Q: Which surface of the target, peptidoglycan-associated lipoprotein from Gammaproteobacteria, does this 63-residue minibinder cover?

The target sequence: MKNTGTTRWIMIGMLALFLTACATLDDETRVEDRPDSDLTEEEMAAIDRERAAAARAAEGRRSLDGEALDELLDDPDSPIGRRTIYFEFDSSDIREQDLEIVEAHARFLADHPDQRIILEGHTDERGSAEYNLALGERRAQSVKRAMVLSGASEDQIRVISYGEEKPADLGSNEEAWSANRRAELVYRDVF

The starting binder: MELSEYKEFRKFLEAYVKLKEENGEEVTEEDRKFYFGIWAQVNNPEATREELEEWYRKYLELL

Predicted complex (target, then binder):
Amino acid sequence: MKNTGTTRWIMIGMLALFLTACATLDDETRVEDRPDSDLTEEEMAAIDRERAAAARAAEGRRSLDGEALDELLDDPDSPIGRRTIYFEFDSSDIREQDLEIVEAHARFLADHPDQRIILEGHTDERGSAEYNLALGERRAQSVKRAMVLSGASEDQIRVISYGEEKPADLGSNEEAWSANRRAELVYRDVF
Amino acid sequence: MELSEYKEFRKFLEAYVKLKEENGEEVTEEDRKFYFGIWAQVNNPEATREELEEWYRKYLELL
């Protein structure tokens, strides 16, 4: 019932960032390597310095430090502020209402090629540990596949399943089980 | 990291390797190190990268 608000925020932010980055990259490879007889050596050097500064600024927009990342993660209205994908019983299909969350993270990764994400798959406790390890893996892989289709690079995304071993809620009832049927989207720096 | 945590991870990794092999997938040394790093960090959230590297070396010695 709350999906409408998240969708509007994600679309606005992702569209602006995506279009700017793509246009900038495509245009720079063709700009003016040839000398112009009407320009002085100083004017040509100034043009080259301006082009180099623009390239550094574009690269800076694609790189985030840890404090800037933490601010985005801590803001529930940011494109990456929601980081849990829930599943129906015994399913690894991403719910339609959660596609916007997955797409927002995928576009964020596309805009920040140095960022990496870990997808952590989980299940409720019903079933064998072996079955649940496999189900958690399928859940995380489903999210990875959707992110790659939405523009993220595979090398930005690692997957791990915990099966039933890391519950969000320890209860044995539908409220707990629904909280545990999930994939977590985690921006963690490891090896 | 305590000895019991190394043993818990070994059990977890053995189950995971079995799953991957049943699917025809190989678990590389890079994968094993990744699984160790994230597992250890979840259980030890304030661990530094240097601590994670040291713990991984100790894990390999215990094998």

A: It lies across the target's strands bearing Ile118 and Arg158 to Ser161, the helix bearing Leu133 and Glu137, a loop from Tyr162 to Lys166, and the tail from Arg188 to Phe191. Every structure and binding effect described here is computed, and none is measured. Each mutant is compared with the parent sequence, the best binder up to that point.

Q: What happens with Phe12→Gln/Tyr16→Arg/Gln41→Arg in the binder?

A: In helix 1, Phe12 rests on the target's Ile160, while Tyr16 contacts Leu133, Glu137, Ile160 and Ser161, hydrogen-bonding to Glu137 and the Ser161 backbone. Gln41, in helix 2, holds the target's tail. The mutant is predicted to diminish binding sharply, and no reliable pose emerges. Losing aromatic cover over Ile160 may be costly, but no single change can be blamed.

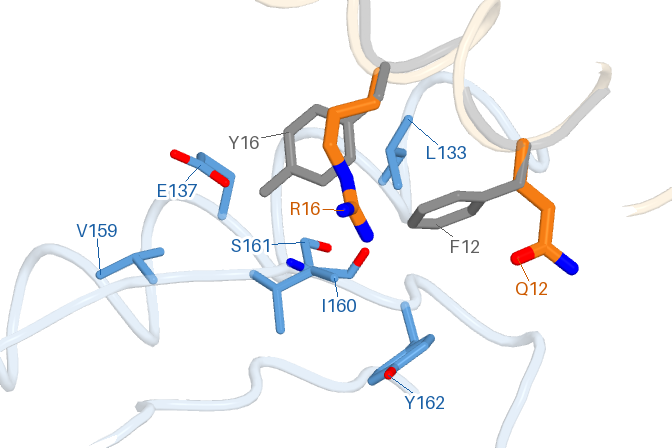
Tyr16→Arg and Phe12→Gln overlaid on the parent's pose, with old side chains gray, new ones orange, and target residues including Glu137 and Ile160 blue. Only one of the repeated predictions is pictured each time, with dashes for its possible hydrogen bonds; the text counts only contacts that most of the models share.

Q: What about Phe34→Trp?

A: Phe34, in helix 2, sits against the target's Ile118, Arg158 and Val190. This change is predicted to boost binding. Tryptophan keeps the same partners, and its broader ring probably covers their nonpolar surfaces more fully. The mutant becomes the parent sequence.

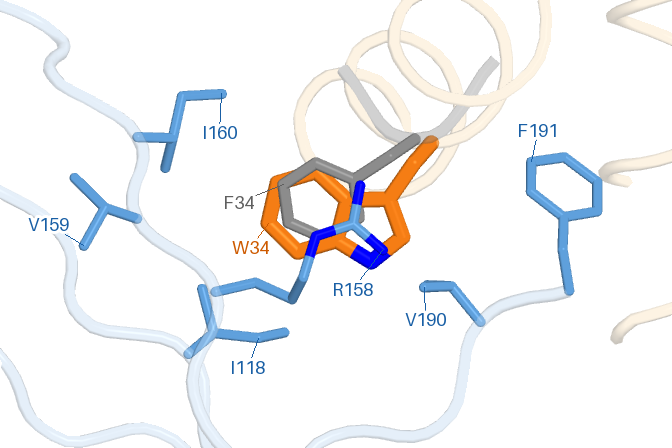
Phe34→Trp beside the target's Ile118, Arg158 and Val190.

Q: And Trp39→Tyr?

A: Trp39, further along helix 2, leans on the target's Tyr162. The swap is predicted to diminish binding. Tyrosine still reaches Tyr162, but the binder's Tyr35 loses contact with the target's Ile160. The smaller ring may support this part of the interface less well.

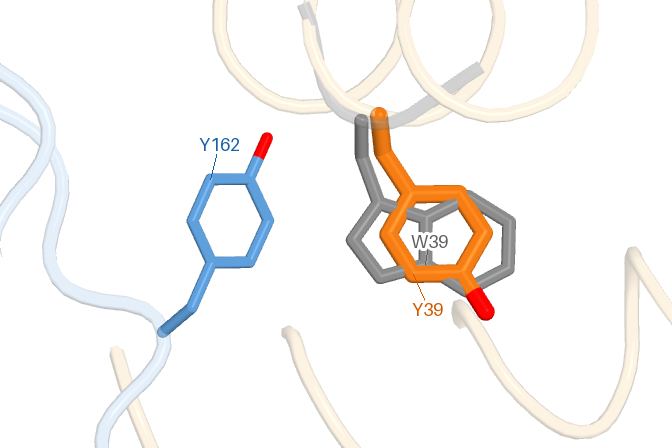
Trp39→Tyr next to the target's Tyr162.

Q: How does Phe12→Trp fare?

A: Phe12 lies on the target's Ile160. Predicted binding is about the same. Tryptophan keeps that contact and hydrogen-bonds to the target's Ser161 backbone, while the binder's Trp34 and Trp39 pick up Ile160 and Lys166 respectively. The added contacts bring no clear benefit, so Phe12 stays.

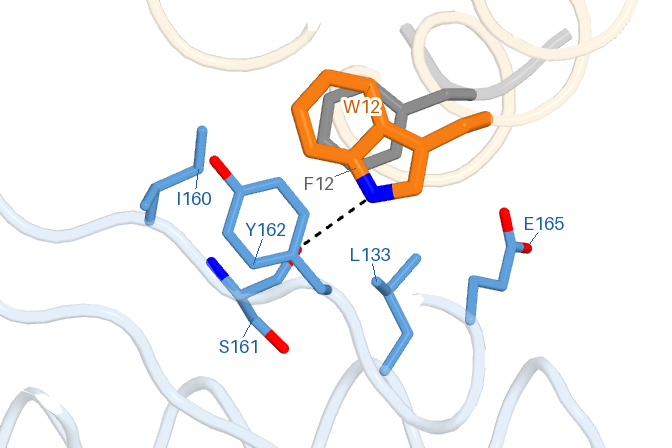
Phe12→Trp near the target's Ile160 and Ser161.

Q: What does Glu8→Lys/Ala15→Arg/Trp39→Tyr do?

A: In helix 1, Glu8 has no lasting target contact and Ala15 only grazes the target's Leu133; Trp39 rests on its Tyr162. Together the changes are predicted to diminish binding greatly. Arg15 packs on Leu133 and forms a salt bridge with the target's Glu165, Lys8 finds no partner, and Tyr39 keeps Tyr162. However, the binder's Tyr16 loses its hydrogen bond to Ser161, and its Glu53 leaves Phe191. Tyr39 was unfavorable alone, so it probably accounts for part of the drop.

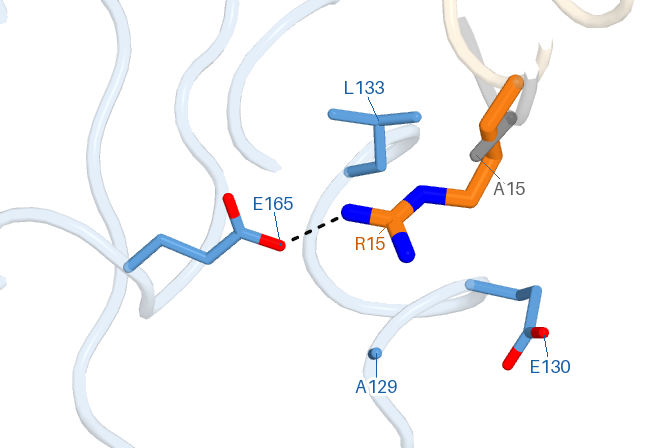
Ala15→Arg near the target's Leu133 and Glu165.

Q: What about Gly37→Met?

A: Gly37, in helix 2, just brushes the target's Val190 and Phe191. Methionine here is predicted to diminish binding. It only skims Val190, while the binder's Lys33 loses Phe191, and Trp34 trades Ile118 for Phe191. A side chain in this space seems to disturb the neighbors' fit without adding much itself.

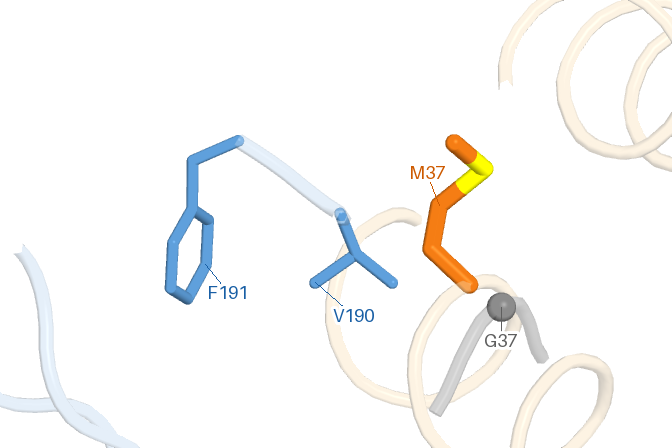
Gly37→Met by the target's Val190 and Phe191.

Q: And Phe12→Tyr/Leu19→Ile/Trp34→Leu?

A: Phe12 covers the target's Ile160, Leu19 in helix 1 meets its Leu133, Ala134 and Glu137, and Trp34 covers its Ile118, Arg158 and Val190. The combination is predicted to diminish binding severely, leaving the binder's placement uncertain. Leucine offers less surface than tryptophan, which is a plausible cause, though the other changes may contribute.

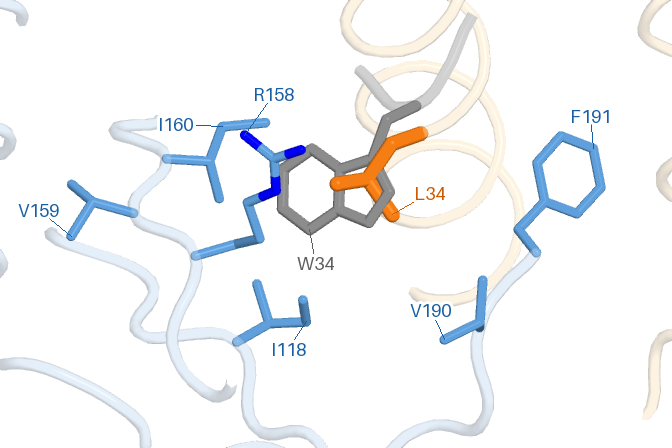
Trp34→Leu with the target's Ile118, Arg158 and Val190.

Q: What happens with Tyr16→Trp?

A: Tyr16 spans the target's Leu133, Glu137, Ile160 and Ser161, with hydrogen bonds to Glu137 and the Ser161 backbone. This change alone is predicted to diminish binding sharply. Tryptophan only grazes Leu133 and Glu137, the hydrogen bonds vanish, and the binder's Phe12 comes off Ile160. The site appears to need tyrosine's shape and its hydroxyl, which can both donate and accept a hydrogen bond.

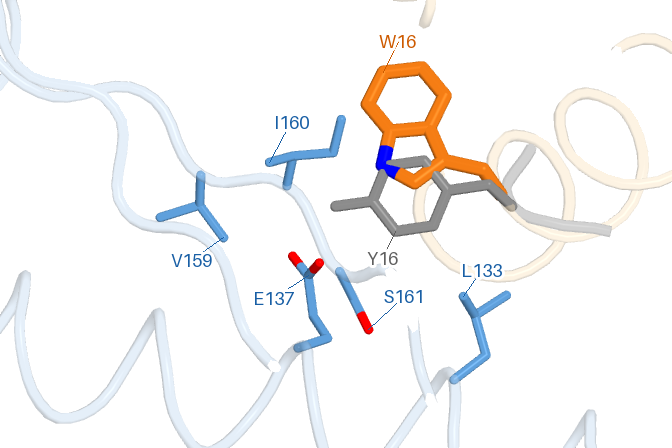
Tyr16→Trp among the target's Leu133, Glu137, Ile160 and Ser161.

Q: How about Glu22→Asp/Val42→Leu/Glu53→Lys?

A: Glu22, in helix 1, sits near the target's similarly charged Glu130. Val42, in helix 2, touches the target's Lys166, and Glu53, in helix 3, touches its Phe191. The mutant is predicted to diminish binding by a wide margin. With no dependable pose, the contacts cannot explain why.

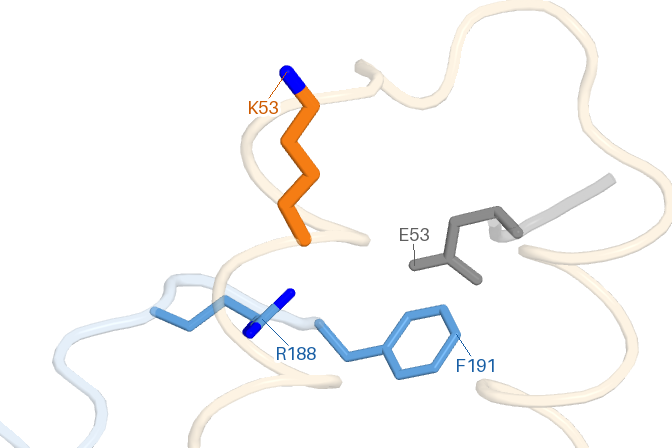
Glu53→Lys overlaid on the parent's pose, near the target's Arg188 and Phe191.

Q: What does Gln41→Phe do?

A: Gln41 lies along the target's Arg188 and Val190 and hydrogen-bonds to the Asp189 backbone. The change is predicted to diminish binding. Phenylalanine retains only Arg188, although the binder's Leu52 now reaches Val190. The ring cannot replace the amide's hydrogen bond, which likely matters here.

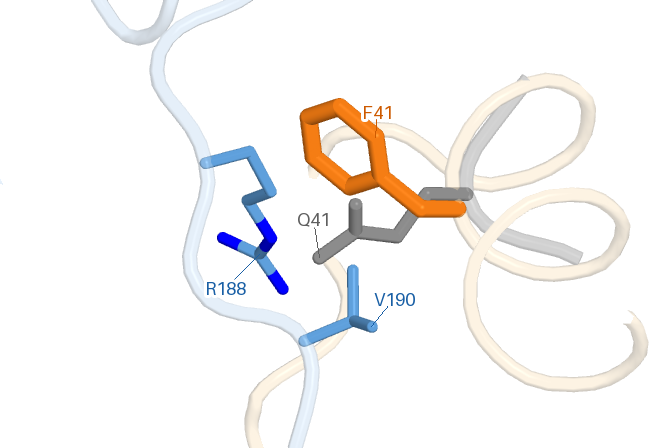
Gln41→Phe by the target's Arg188 and Val190, with the old binder overlaid on the new pose.

Q: And Ile38→Trp?

A: Ile38, in the middle of helix 2, contacts the target's Ile118 and Val190. Tryptophan is predicted to diminish binding. It keeps both, extends to the target's Glu120, Ile160, Val186 and Arg188, and hydrogen-bonds to Glu120. These contacts do not explain the loss, though such a bulky ring may crowd the center of the interface.

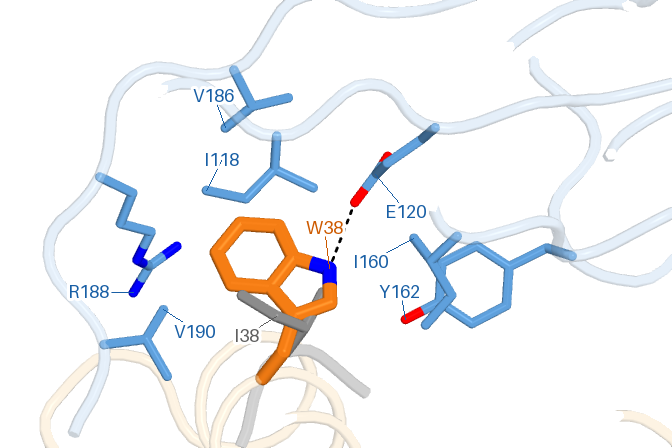
Ile38→Trp amid the target's Ile118, Glu120, Ile160, Arg188 and Val190.

Q: What about Lys18→His/Lys33→Arg/Trp34→Glu?

A: Lys18, in helix 1, forms a salt bridge with the target's Glu130. In helix 2, Lys33 rests on the target's Phe191 and Trp34 on its Ile118, Arg158 and Val190. These changes are predicted to diminish binding greatly. His18 has no stable partner, while Arg33 keeps Phe191. Glu34 pairs with Arg158 but gives up Ile118 and Val190; the binder's Asp31 loses its own bridge to Arg158, and Trp39 leaves Tyr162. A charge is probably a poor substitute for a ring on this largely nonpolar patch, though that change is not isolated.

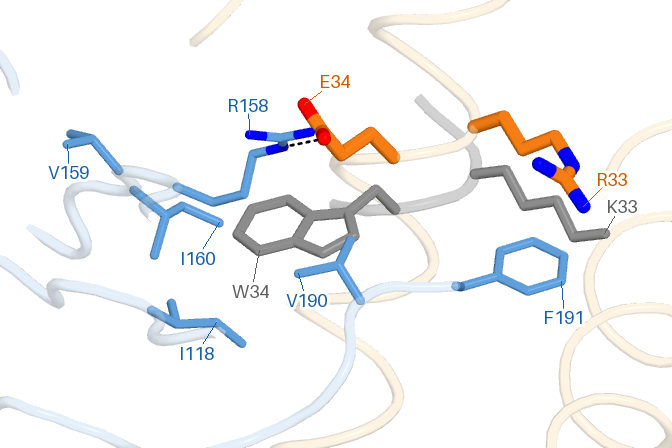
Trp34→Glu and Lys33→Arg near the target's Ile118, Arg158, Val190 and Phe191.

Q: How does Lys20→Leu/Ile38→Val/Ala40→Val fare?

A: Lys20, in helix 1, makes a salt bridge with the target's Glu137. Ile38 contacts the target's Ile118 and Val190, and Ala40, in helix 2, has no regular partner there. The mutant is predicted to boost binding. Leu20 only brushes Glu137, and Val40 stays clear of the target. Val38 keeps Ile118 and Val190, adds Ile160, and hydrogen-bonds through its backbone to the target's Tyr162. A smaller side chain may let the helix sit closer, but the credit cannot be divided. All three changes enter the parent sequence.

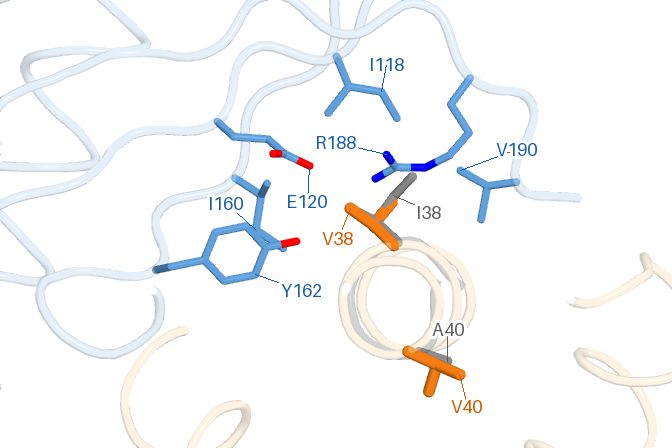
Ile38→Val and Ala40→Val, with the target's Ile118, Ile160, Tyr162 and Val190.

Q: What does Phe12→Trp do in this parent sequence?

A: Phe12 now touches the target's Tyr162 as well as Ile160. The change leaves predicted binding essentially level. Tryptophan keeps both and hydrogen-bonds to the target's Ser161 backbone. The binder's Trp39 backbone and Asn43 gain hydrogen bonds to Lys166, but Tyr16 loses Leu133. Gains and losses may cancel, and Phe12 is retained.

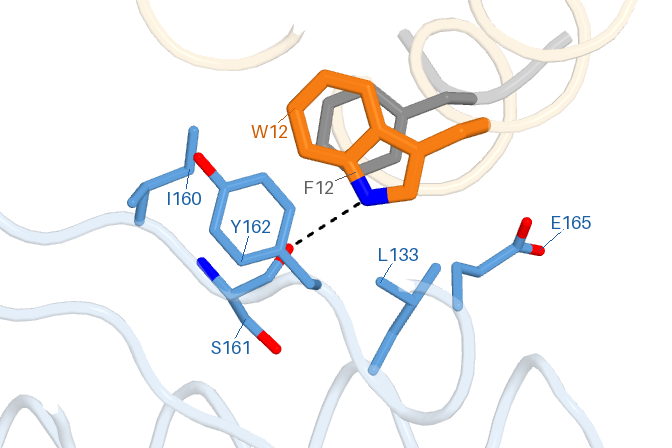
Phe12→Trp beside the target's Ile160, Ser161 and Tyr162.

Q: And Trp39→Gln?

A: Trp39 now lies against the target's Tyr162 and Lys166. Glutamine is predicted to diminish binding drastically, and no trustworthy pose remains. Together with the milder loss for tyrosine, this suggests that the target's loop needs a broad aromatic face against it.

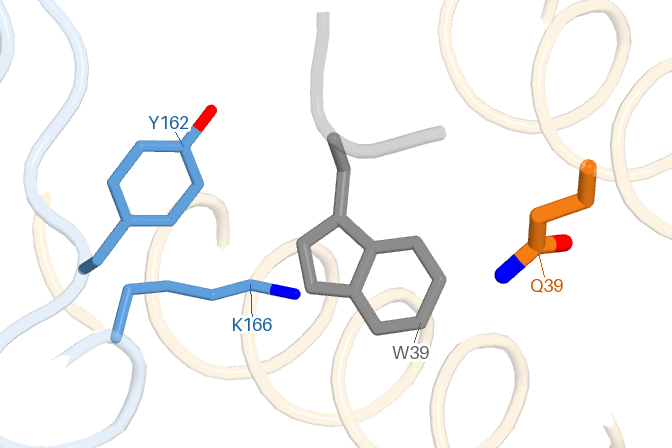
Trp39→Gln overlaid on the parent's pose, by the target's Tyr162 and Lys166.

Q: What about Glu25→Ser?

A: Glu25, in the loop after helix 1, sits close to the target's Glu137, another negative charge. The change is predicted to make little difference to binding. Serine has no persistent target contact, while the binder's Glu8 comes near the target's Glu165. One repulsion may replace another, or the original may be weak. Glu25 stays.

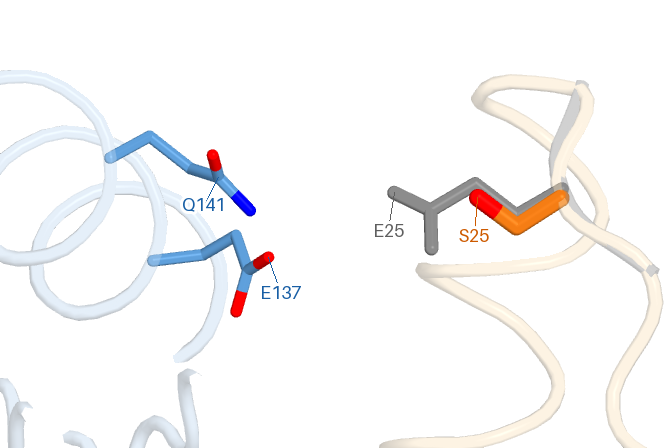
Glu25→Ser near the target's Glu137 and Gln141.

Q: Which design is best overall?

A: It is the one carrying Lys20→Leu/Phe34→Trp/Ile38→Val/Ala40→Val. Together these are predicted to boost binding greatly over the start, with a confidently modelled interface.

Its sequence: MELSEYKEFRKFLEAYVKLLEENGEEVTEEDRKWYFGVWVQVNNPEATREELEEWYRKYLELL

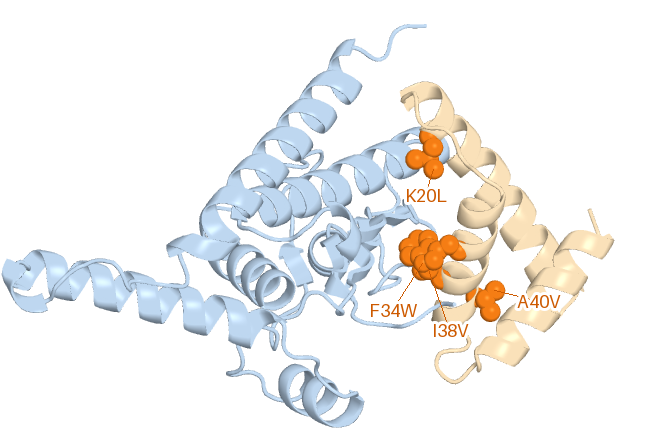
The whole final complex, with the target pale blue, the binder pale orange, and side chains that differ from the start as orange spheres.

Q: What does this target want from a binder?

A: The predictions favor nonpolar cover over the target's Ile118, Ile160 and Val190, with tryptophan at binder position 34, a compact residue such as valine at 38, and phenylalanine or tryptophan at 12. They favor tryptophan at 39 against the target's Tyr162 and Lys166, and glycine over methionine at 37.

The favored polar anchors are the binder's Tyr16, hydrogen-bonded to the target's Glu137 and Ser161, and Gln41, bonded to its Asp189 backbone. Around them, the binder's Leu19 meets the target's helix, Asp31 pairs with Arg158, and Lys33, Arg49, Leu52 and Glu53 surround Phe191, though none of these supporting residues is changed alone.

The predictions disfavor tryptophan at 16 or 38, phenylalanine at 41, smaller side chains at 39, and probably small or charged ones at 34. Extra hydrogen bonds and salt bridges do not reliably boost predicted binding, especially when the existing packing suffers.